# Tuning a nanobody against a DUF3024 protein

The target is a DUF3024 domain-containing protein from Burkholderiales.

Target sequence: MNAARAPRDLTLHRLERALKERVRYRFVQPTVLIDEQGYRVESPCCSRNVDSSGGTIAIALLKPPVGEHPCWTLCARDHQQQAWVEKERADQIEPLLDLLCLDSERQFWP

Starting nanobody, numbered sequentially along the chain: QVQLQESGGGLVQPGGSLRLSCAASGTLVSASIMGWYRQAPGKERELVASISRYLITDYAESVEGRFTISRDNVKNTLYLQMNSLKPEDTAMYYCRDFRTDSWGQGTQVTVSS

This is the structural model for those sequences.
């Protein structure tokens, strides 16, 4: 398969577009990576107290539906435990993207 | 060609109320995360309230319980109801559409001490 013609992931593009609407942490550009668990959102860490100003931190993991009655799952990163913590499930992706971008409870973005 | 026009500012005594409006054209307020910012002289612009497409709201700690953000999809207008106003609420108030990254020109709120 030619790398220049690899299929584009529609969910990836939707997530990248939604991240432009985020209310918090707008002074840096997050990135989305795809792995076996789903879509991982990472961002540069701009805290002045970090060990490395150029480091990245995990923000969110969006898991696509699997199984007979699939739903989307949105997880936040617990940095102390280095683990994903489920925050919400939904039949549609849009409410989860809205939750991630608004972040009213300060669960995703630093 | 997105335009946001704020109105409803003015001079009010402490303890008073005002309702700000942000009329939108070229975009639908229901299609975006929307917010209200304020900027006092000599200070940076700060977010005071936001509302999601699904009507989930968030407020700055300094205005929680006193301000209410809402929208009217028929009139395509965003609102900020401001109650129990204090002199520290004196600022230029701006609305913002986070999807289009658009700003209004602002409306002045002045609370006399």
């Amino acid at each position: 398969m030619n790398a220049a013609r690899a299929p584009r992931d529609l969910t990836l593009h939707r997530l990248e577009r939604a991240l432009k609407e985020r209310v918090r942490y707008r002074f840096v550009q997050p990135t989305v990576l795809i792995d076996e668990q789903g879509y991982r959102v990472e961002s540069p860490c701009c805290s002045r107290n970090v060990d490395s100003s150029g480091g990245t931190i995990a923000i969110a993991l969006l898991k696509p539906p699997v199984g007979e009655h699939p739903c989307w799952t949105l997880c936040a990163r617990d940095h102390q435990q280095q683990a994903w913590v489920e925050k919400e499930r939904a039949d549609q992706i849009e409410p989860l993207l809205d939750l991630l971008c608004l972040d009213s409870e300060r669960q995703f973005w630093p | 060609q997105v335009q946001l026009q704020e109105s409803g500012g003015g001079l009010v005594q402490p303890g008073g109320s005002l309702r700000l409006s942000c009329a939108a054209s070229g975009t639908l307020v229901s299609a975006s995360i929307m917010g209200w910012y304020r900027q006092a002289p000599g200070k940076e612009r700060e977010l005071v309230a936001s509302i999601s497409r699904y009507l989930i709201t968030d407020y700055a700690e300094s205005v929680e319980g006193r301000f209410t953000i809402s929208r009217d999809n028929v009139k395509n207008t965003l609102y900020l109801q401001m109650n129990s106003l204090k002199p520290e609420d004196t600022a230029m108030y701006y609305c913002r559409d986070f999807r289009t990254d658009s700003w209004g020109q602002g409306t002045q709120v002045t609370v006399s001490s």

All structures and binding outcomes here are computed predictions, not measurements.

## CDR2 and its neighbours

The pair I56V and D58G, both in the binder's CDR2, seems to diminish predicted affinity sharply. In the starting design, which is our first working design, I56 rests against the target's L102, while D58 lies on the target's S104 and forms a salt bridge with its R106. Valine shortens the first side chain and glycine removes the second, charge included. The variant cannot be placed reliably on the target, and either swap could be responsible.

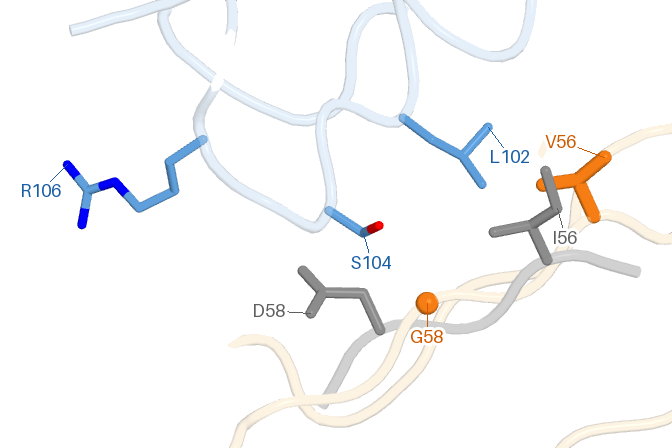
D58G and I56V beside the target's L102, S104 and R106, with old side chains in gray, new ones in orange and target residues in blue. Throughout, dashed lines are the polar contacts of just the one model drawn; the discussion ignores those that don't recur across predictions.

Here's what Y54K does to this binder: it greatly lowers predicted affinity. The ring of Y54, in CDR2, lies across the target's helical residues E94, P95 and D98. A lysine might look attractive next to two acids, yet no dependable complex emerges. The likely lesson is that this patch values a broad, flat surface over a flexible positive charge.

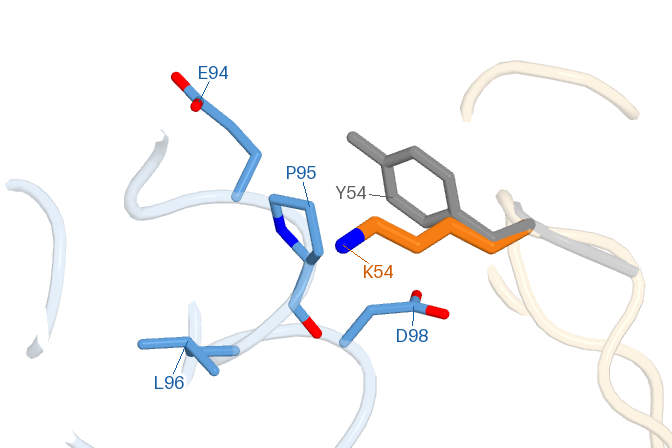
Y54K laid onto the earlier design's pose, near the target's E94, P95 and D98.

The I33V and Y54L variant's modelled binding falls far short of the working design's. I33, in CDR1, contacts the target's C101, and valine offers one carbon less to reach it. Leucine keeps position 54 hydrophobic but gives up the ring. The binding mode becomes uncertain, which fits a need for an aromatic at 54, although the shorter residue at 33 may contribute.

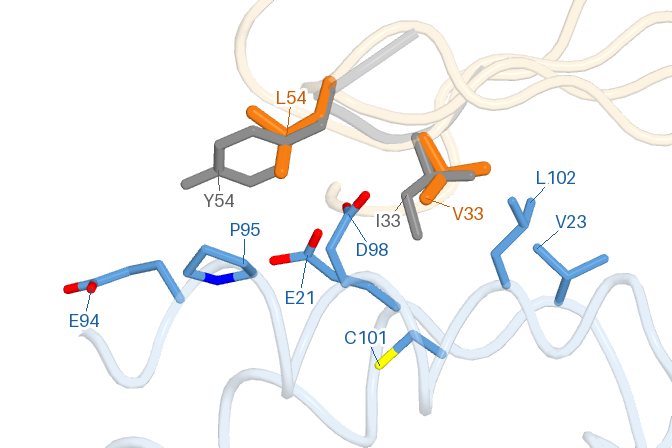
Y54L and I33V laid onto the earlier design's pose, with the target's E21, V23, E94, P95, D98, C101 and L102.

## The charged contacts and their flanks

Variant D101G is predicted to be strongly affinity-lowering. The binder's D101, in CDR3, only grazes the target's R26, yet with glycine there the model finds no convincing arrangement. So light a contact does not explain the loss. The acid may offset the repulsion between the target's R26 and the binder's nearby R96, or glycine may leave the loop too flexible.

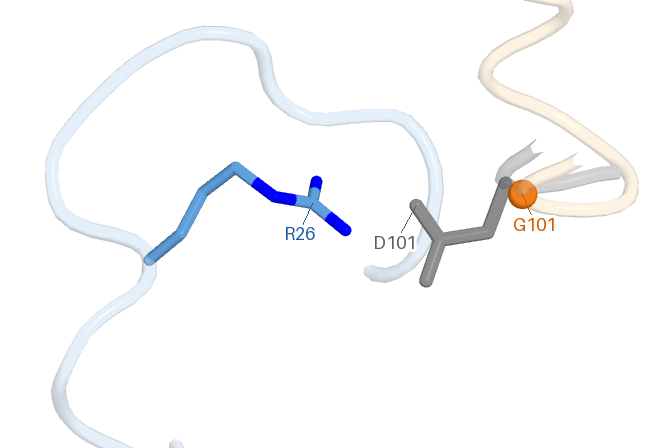
D101G next to the target's R26.

R53V with Y54I, compared with the working design, is predicted to reduce affinity severely. The binder's R53 forms salt bridges with two target acids, E21 and D98, and valine can make neither. Isoleucine also takes away the ring that covers the target's E94, P95 and D98. With two neighbouring CDR2 contacts changed at once, the complex is no longer well defined and the blame cannot be divided.

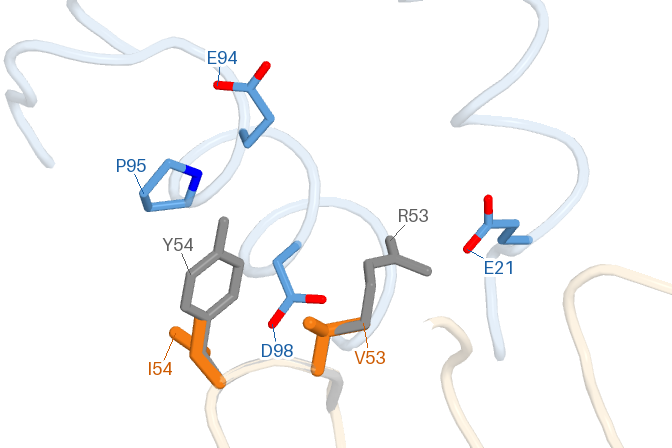
Y54I and R53V laid onto the earlier design's pose, facing the target's E21, E94, P95 and D98.

Once S32K and I56A are introduced, the nanobody becomes a tighter binder in the prediction. S32, in CDR1, has no consistent partner, whereas K32 just reaches the target's E21. A56 keeps only a light touch on the target's L102. The clearer gains lie elsewhere: the binder's I33 adds a backbone hydrogen bond to E21 and packs against L102, and its framework residue L47 meets the target's V23.

The smaller residue at 56 may let the binder settle closer, and the lysine may be drawn toward the acid, but neither is tested alone. Both swaps enter the working design.

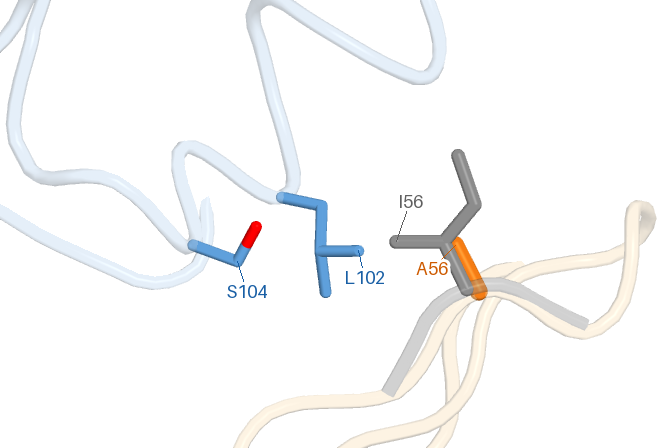
I56A beside the target's L102 and S104.

The combination of S50F and F98N seems to diminish predicted affinity. S50, in CDR2, only brushes the target's V23 and L102, while F50 packs against V23. In CDR3, F98 covers the target's E21, V23 and R26 and makes a backbone hydrogen bond to R26. N98 loses V23, keeps the rest and adds a hydrogen bond to the backbone of the target's R22.

The binder's I33 also gains contact with E21, and its D58 gains L102 and a salt bridge to the target's R24. Even so, the working design stays ahead. Perhaps these additions cannot replace a ring at 98, or perhaps F50 is too bulky.

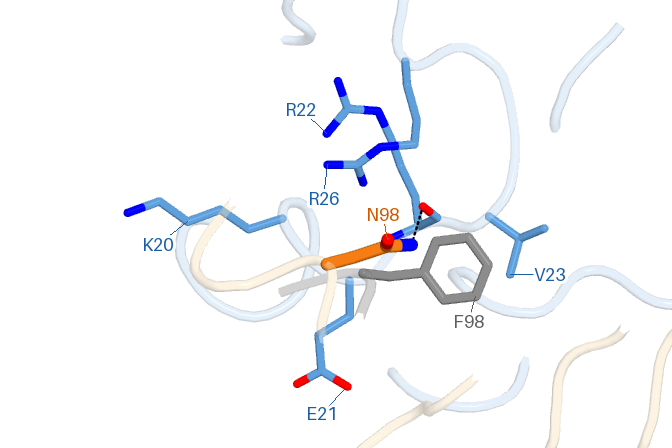
F98N among the target's K20, E21, R22, V23 and R26.

Here's what S52T and T57Y together do to this binder: they lower predicted affinity steeply. In CDR2, S52 hydrogen-bonds to the target's D98, and T57 skims its L102 and S104. Threonine keeps the hydroxyl at 52 but adds a methyl group, while tyrosine puts a large ring at 57. Either could crowd the loop, though without a trustworthy model of the complex that remains a guess.

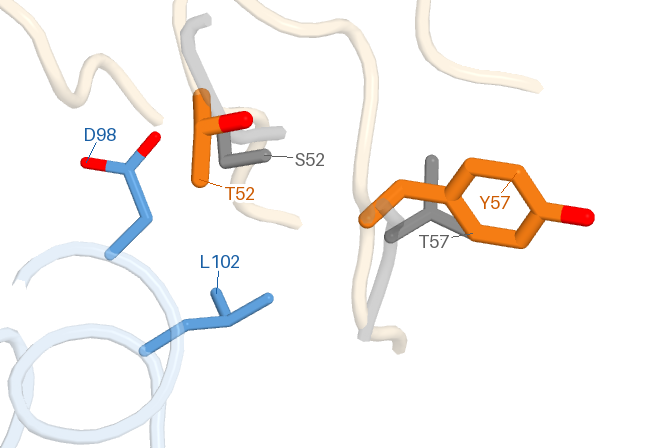
S52T and T57Y near the target's D98 and L102.

The D58H variant's predicted binding is far poorer than the working design's. Histidine cannot supply the negative charge that pairs with the target's R106, and it presents a bulkier shape to the target's S104. No clear binding mode survives. This single swap suggests that the aspartate matters in its own right. Since alanine is accommodated at 56, it also makes D58G the likelier culprit in the first variant.

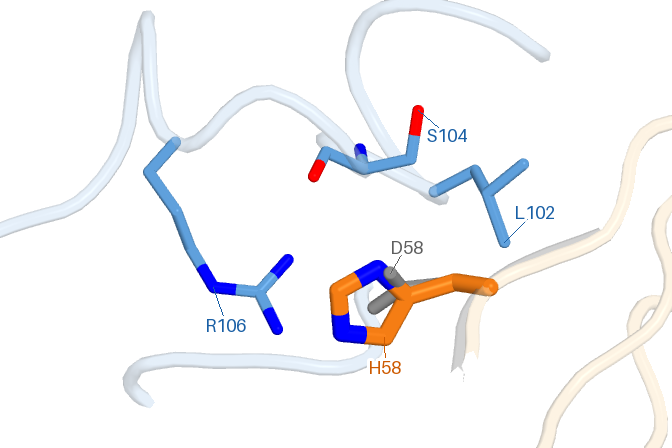
D58H laid onto the earlier design's pose, with the target's L102, S104 and R106.

## Around the target's R17 to R26

Variant R99Y is predicted to be affinity-enhancing. R99, in CDR3, packs against the target's E21 and forms a salt bridge with it. Y99 gives up that bridge but spreads across R17, K20 and E21 on the target's helix. These charged residues have long hydrocarbon stems on which a ring can rest, and removing the arginine may also ease repulsion from R17 and K20. Y99 joins the working design.

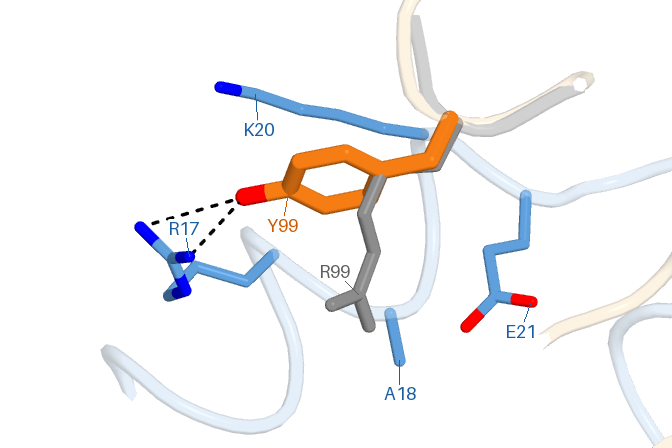
R99Y against the target's R17, A18, K20 and E21.

S50I with Y99S, compared with the working design, is predicted to reduce affinity heavily. Serine is too short to cover the target's R17, K20 and E21 as tyrosine does. Isoleucine adds branched bulk at 50, where the original serine only just meets the target's V23 and L102. The binder's placement becomes unreliable, and lost packing, crowding or both could account for it.

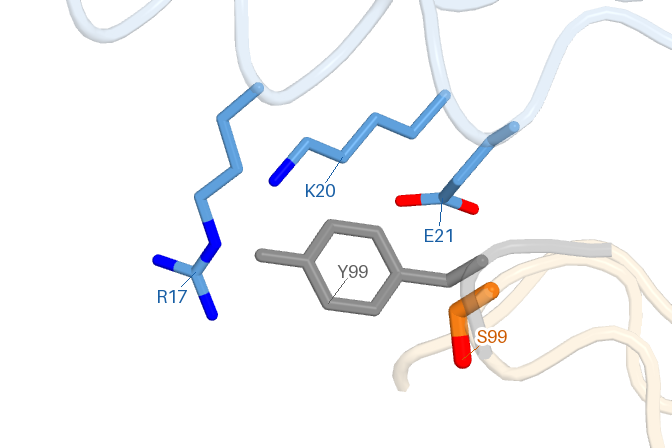
Y99S beside the target's R17, K20 and E21.

Once S50R and R53H are introduced, the nanobody is expected to be a much weaker binder, with no credible position on the target. Arginine at 50 brings a long, charged side chain toward the target's hydrophobic V23 and L102. Histidine at 53 is shorter than arginine and mostly neutral, so it is poorly suited to bridging the target's E21 and D98. Both are plausible liabilities, and this variant does not separate them.

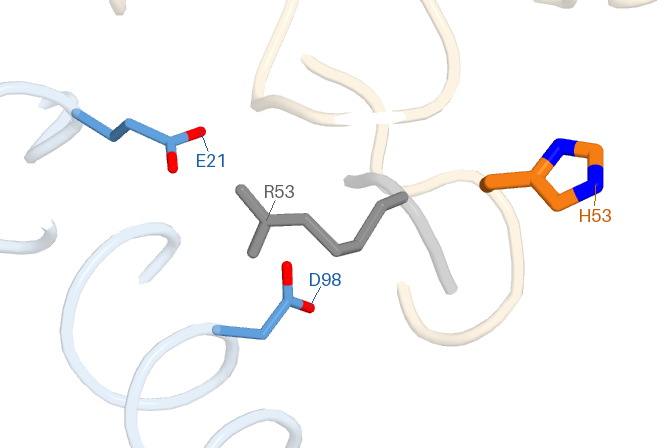
R53H laid onto the earlier design's pose, near the target's E21 and D98.

The pair F98Y and Y99F seems to enhance predicted affinity. In effect, a hydroxyl moves from one CDR3 ring to the next. Y98 still covers the target's E21, V23 and R26 and keeps the backbone hydrogen bond to R26, while F99 still lies on the target's R17, K20 and E21. The unchanged contacts do not explain the gain, though they suggest that the packing at 99 needs no hydroxyl. Both swaps are carried forward.

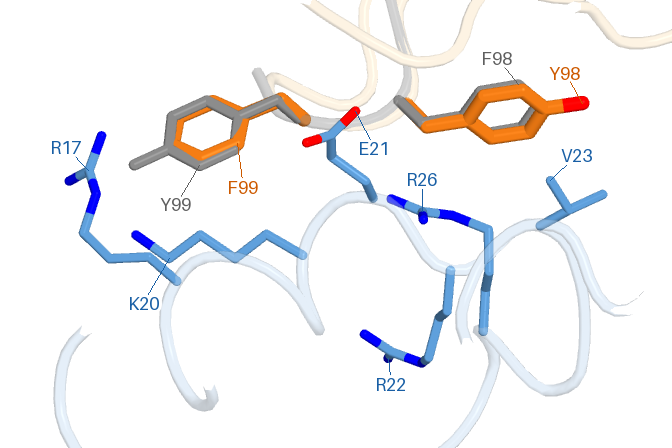
F98Y and Y99F along the target's R17, K20, E21, R22, V23 and R26.

Here's what F99H does to this binder: it lowers predicted affinity by a wide margin. H99 still packs against the target's R17, K20 and E21 and even adds a hydrogen bond to R17, so the contacts alone do not account for the drop. One reading is that a smaller, more polar ring covers those hydrocarbon stems less well than phenylalanine or tyrosine. An extra hydrogen bond is no guarantee of a better design.

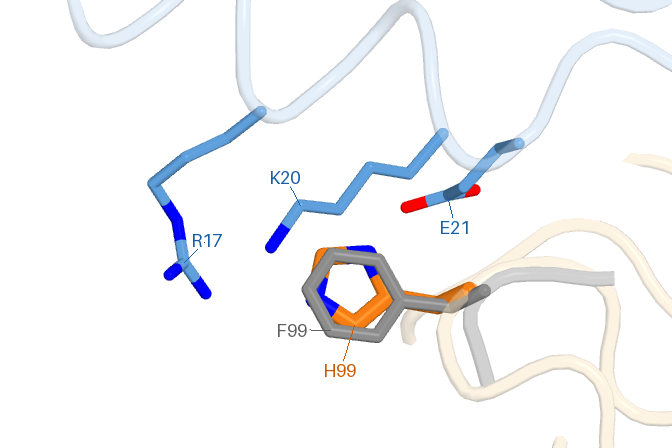
F99H with the target's R17, K20 and E21.

The Y98W variant's computed binding trails the working design's by a long way. Y98 fits against the target's E21, V23 and R26, but with tryptophan the model cannot settle on a complex. Since both phenylalanine and tyrosine are accommodated here, the double ring is probably too large or the wrong shape for the space.

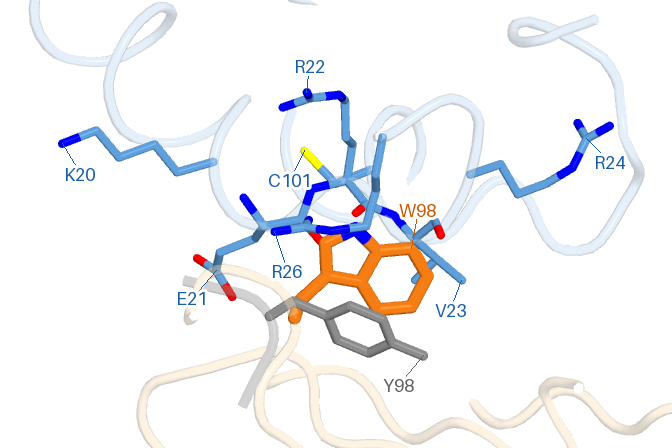
Y98W laid onto the earlier design's pose, among target residues including E21, V23, R26 and C101.

Variant T57V with Y98W is predicted to be strongly affinity-lowering. Valine replaces the hydroxyl of the binder's T57 with a methyl group at its glancing contact with the target's L102 and S104, and tryptophan again displaces the tyrosine beside the target's V23. The binding mode is once more unresolved. Y98W alone causes a large predicted loss, so we learn only that T57V does not rescue it.

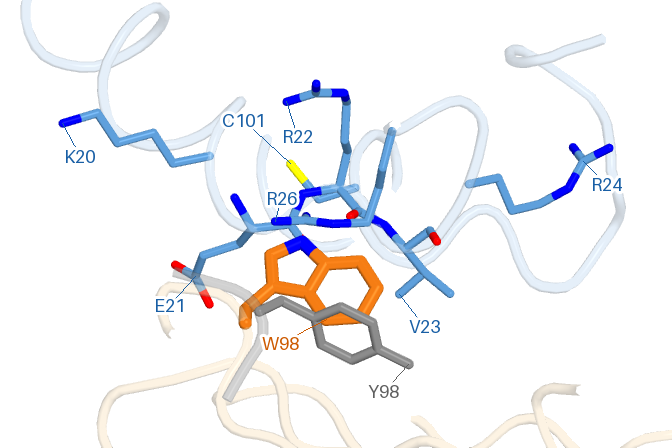
Y98W from the variant with T57V, laid onto the earlier design's pose near the target's E21, V23, R26 and C101.

## The whole interface

The best design carries S32K, I56A, F98Y and R99F relative to the start. Its predicted binding is far better than the starting nanobody's, and its interface is modelled with confidence.

Final sequence: QVQLQESGGGLVQPGGSLRLSCAASGTLVSAKIMGWYRQAPGKERELVASISRYLATDYAESVEGRFTISRDNVKNTLYLQMNSLKPEDTAMYYCRDYFTDSWGQGTQVTVSS

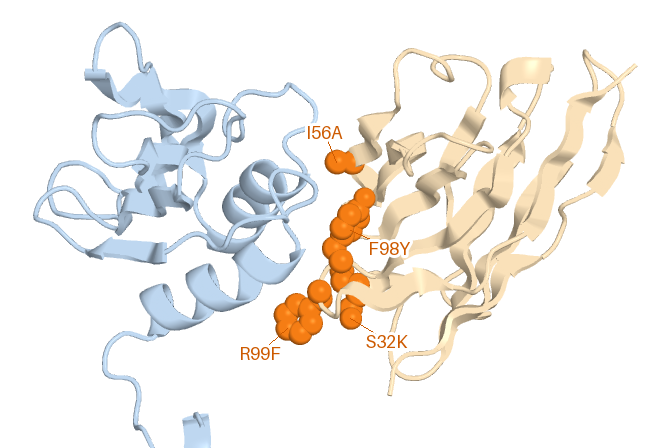
The final complex, with the target in pale blue, the binder in pale orange and the side chains that differ from the start as orange spheres.

The predictions favor aromatic rings at three binder positions. These are tyrosine at 54 over the target's E94, P95 and D98, tyrosine or phenylalanine at 98 over its E21, V23 and R26, and phenylalanine or tyrosine at 99 along its R17, K20 and E21. Y98 with F99 is the best pairing tried.

They also favor keeping the polar network. The binder's R53 bridges the target's E21 and D98, S52 hydrogen-bonds to D98, D58 pairs with R106, and D101 forms a salt bridge with R26 in the final model. Single swaps support both aspartates, whereas R53 and S52 are changed only alongside other residues. The binder's I33 ties together the target's E21, C101 and L102, and K32 with A56 is favored as a pair.

The predictions argue against lysine at 54, tryptophan at 98, histidine at 99, and losing the acid at 58 or 101. Aliphatic residues at 54 and larger ones at 50 also fare poorly, though only ever in combination with another swap.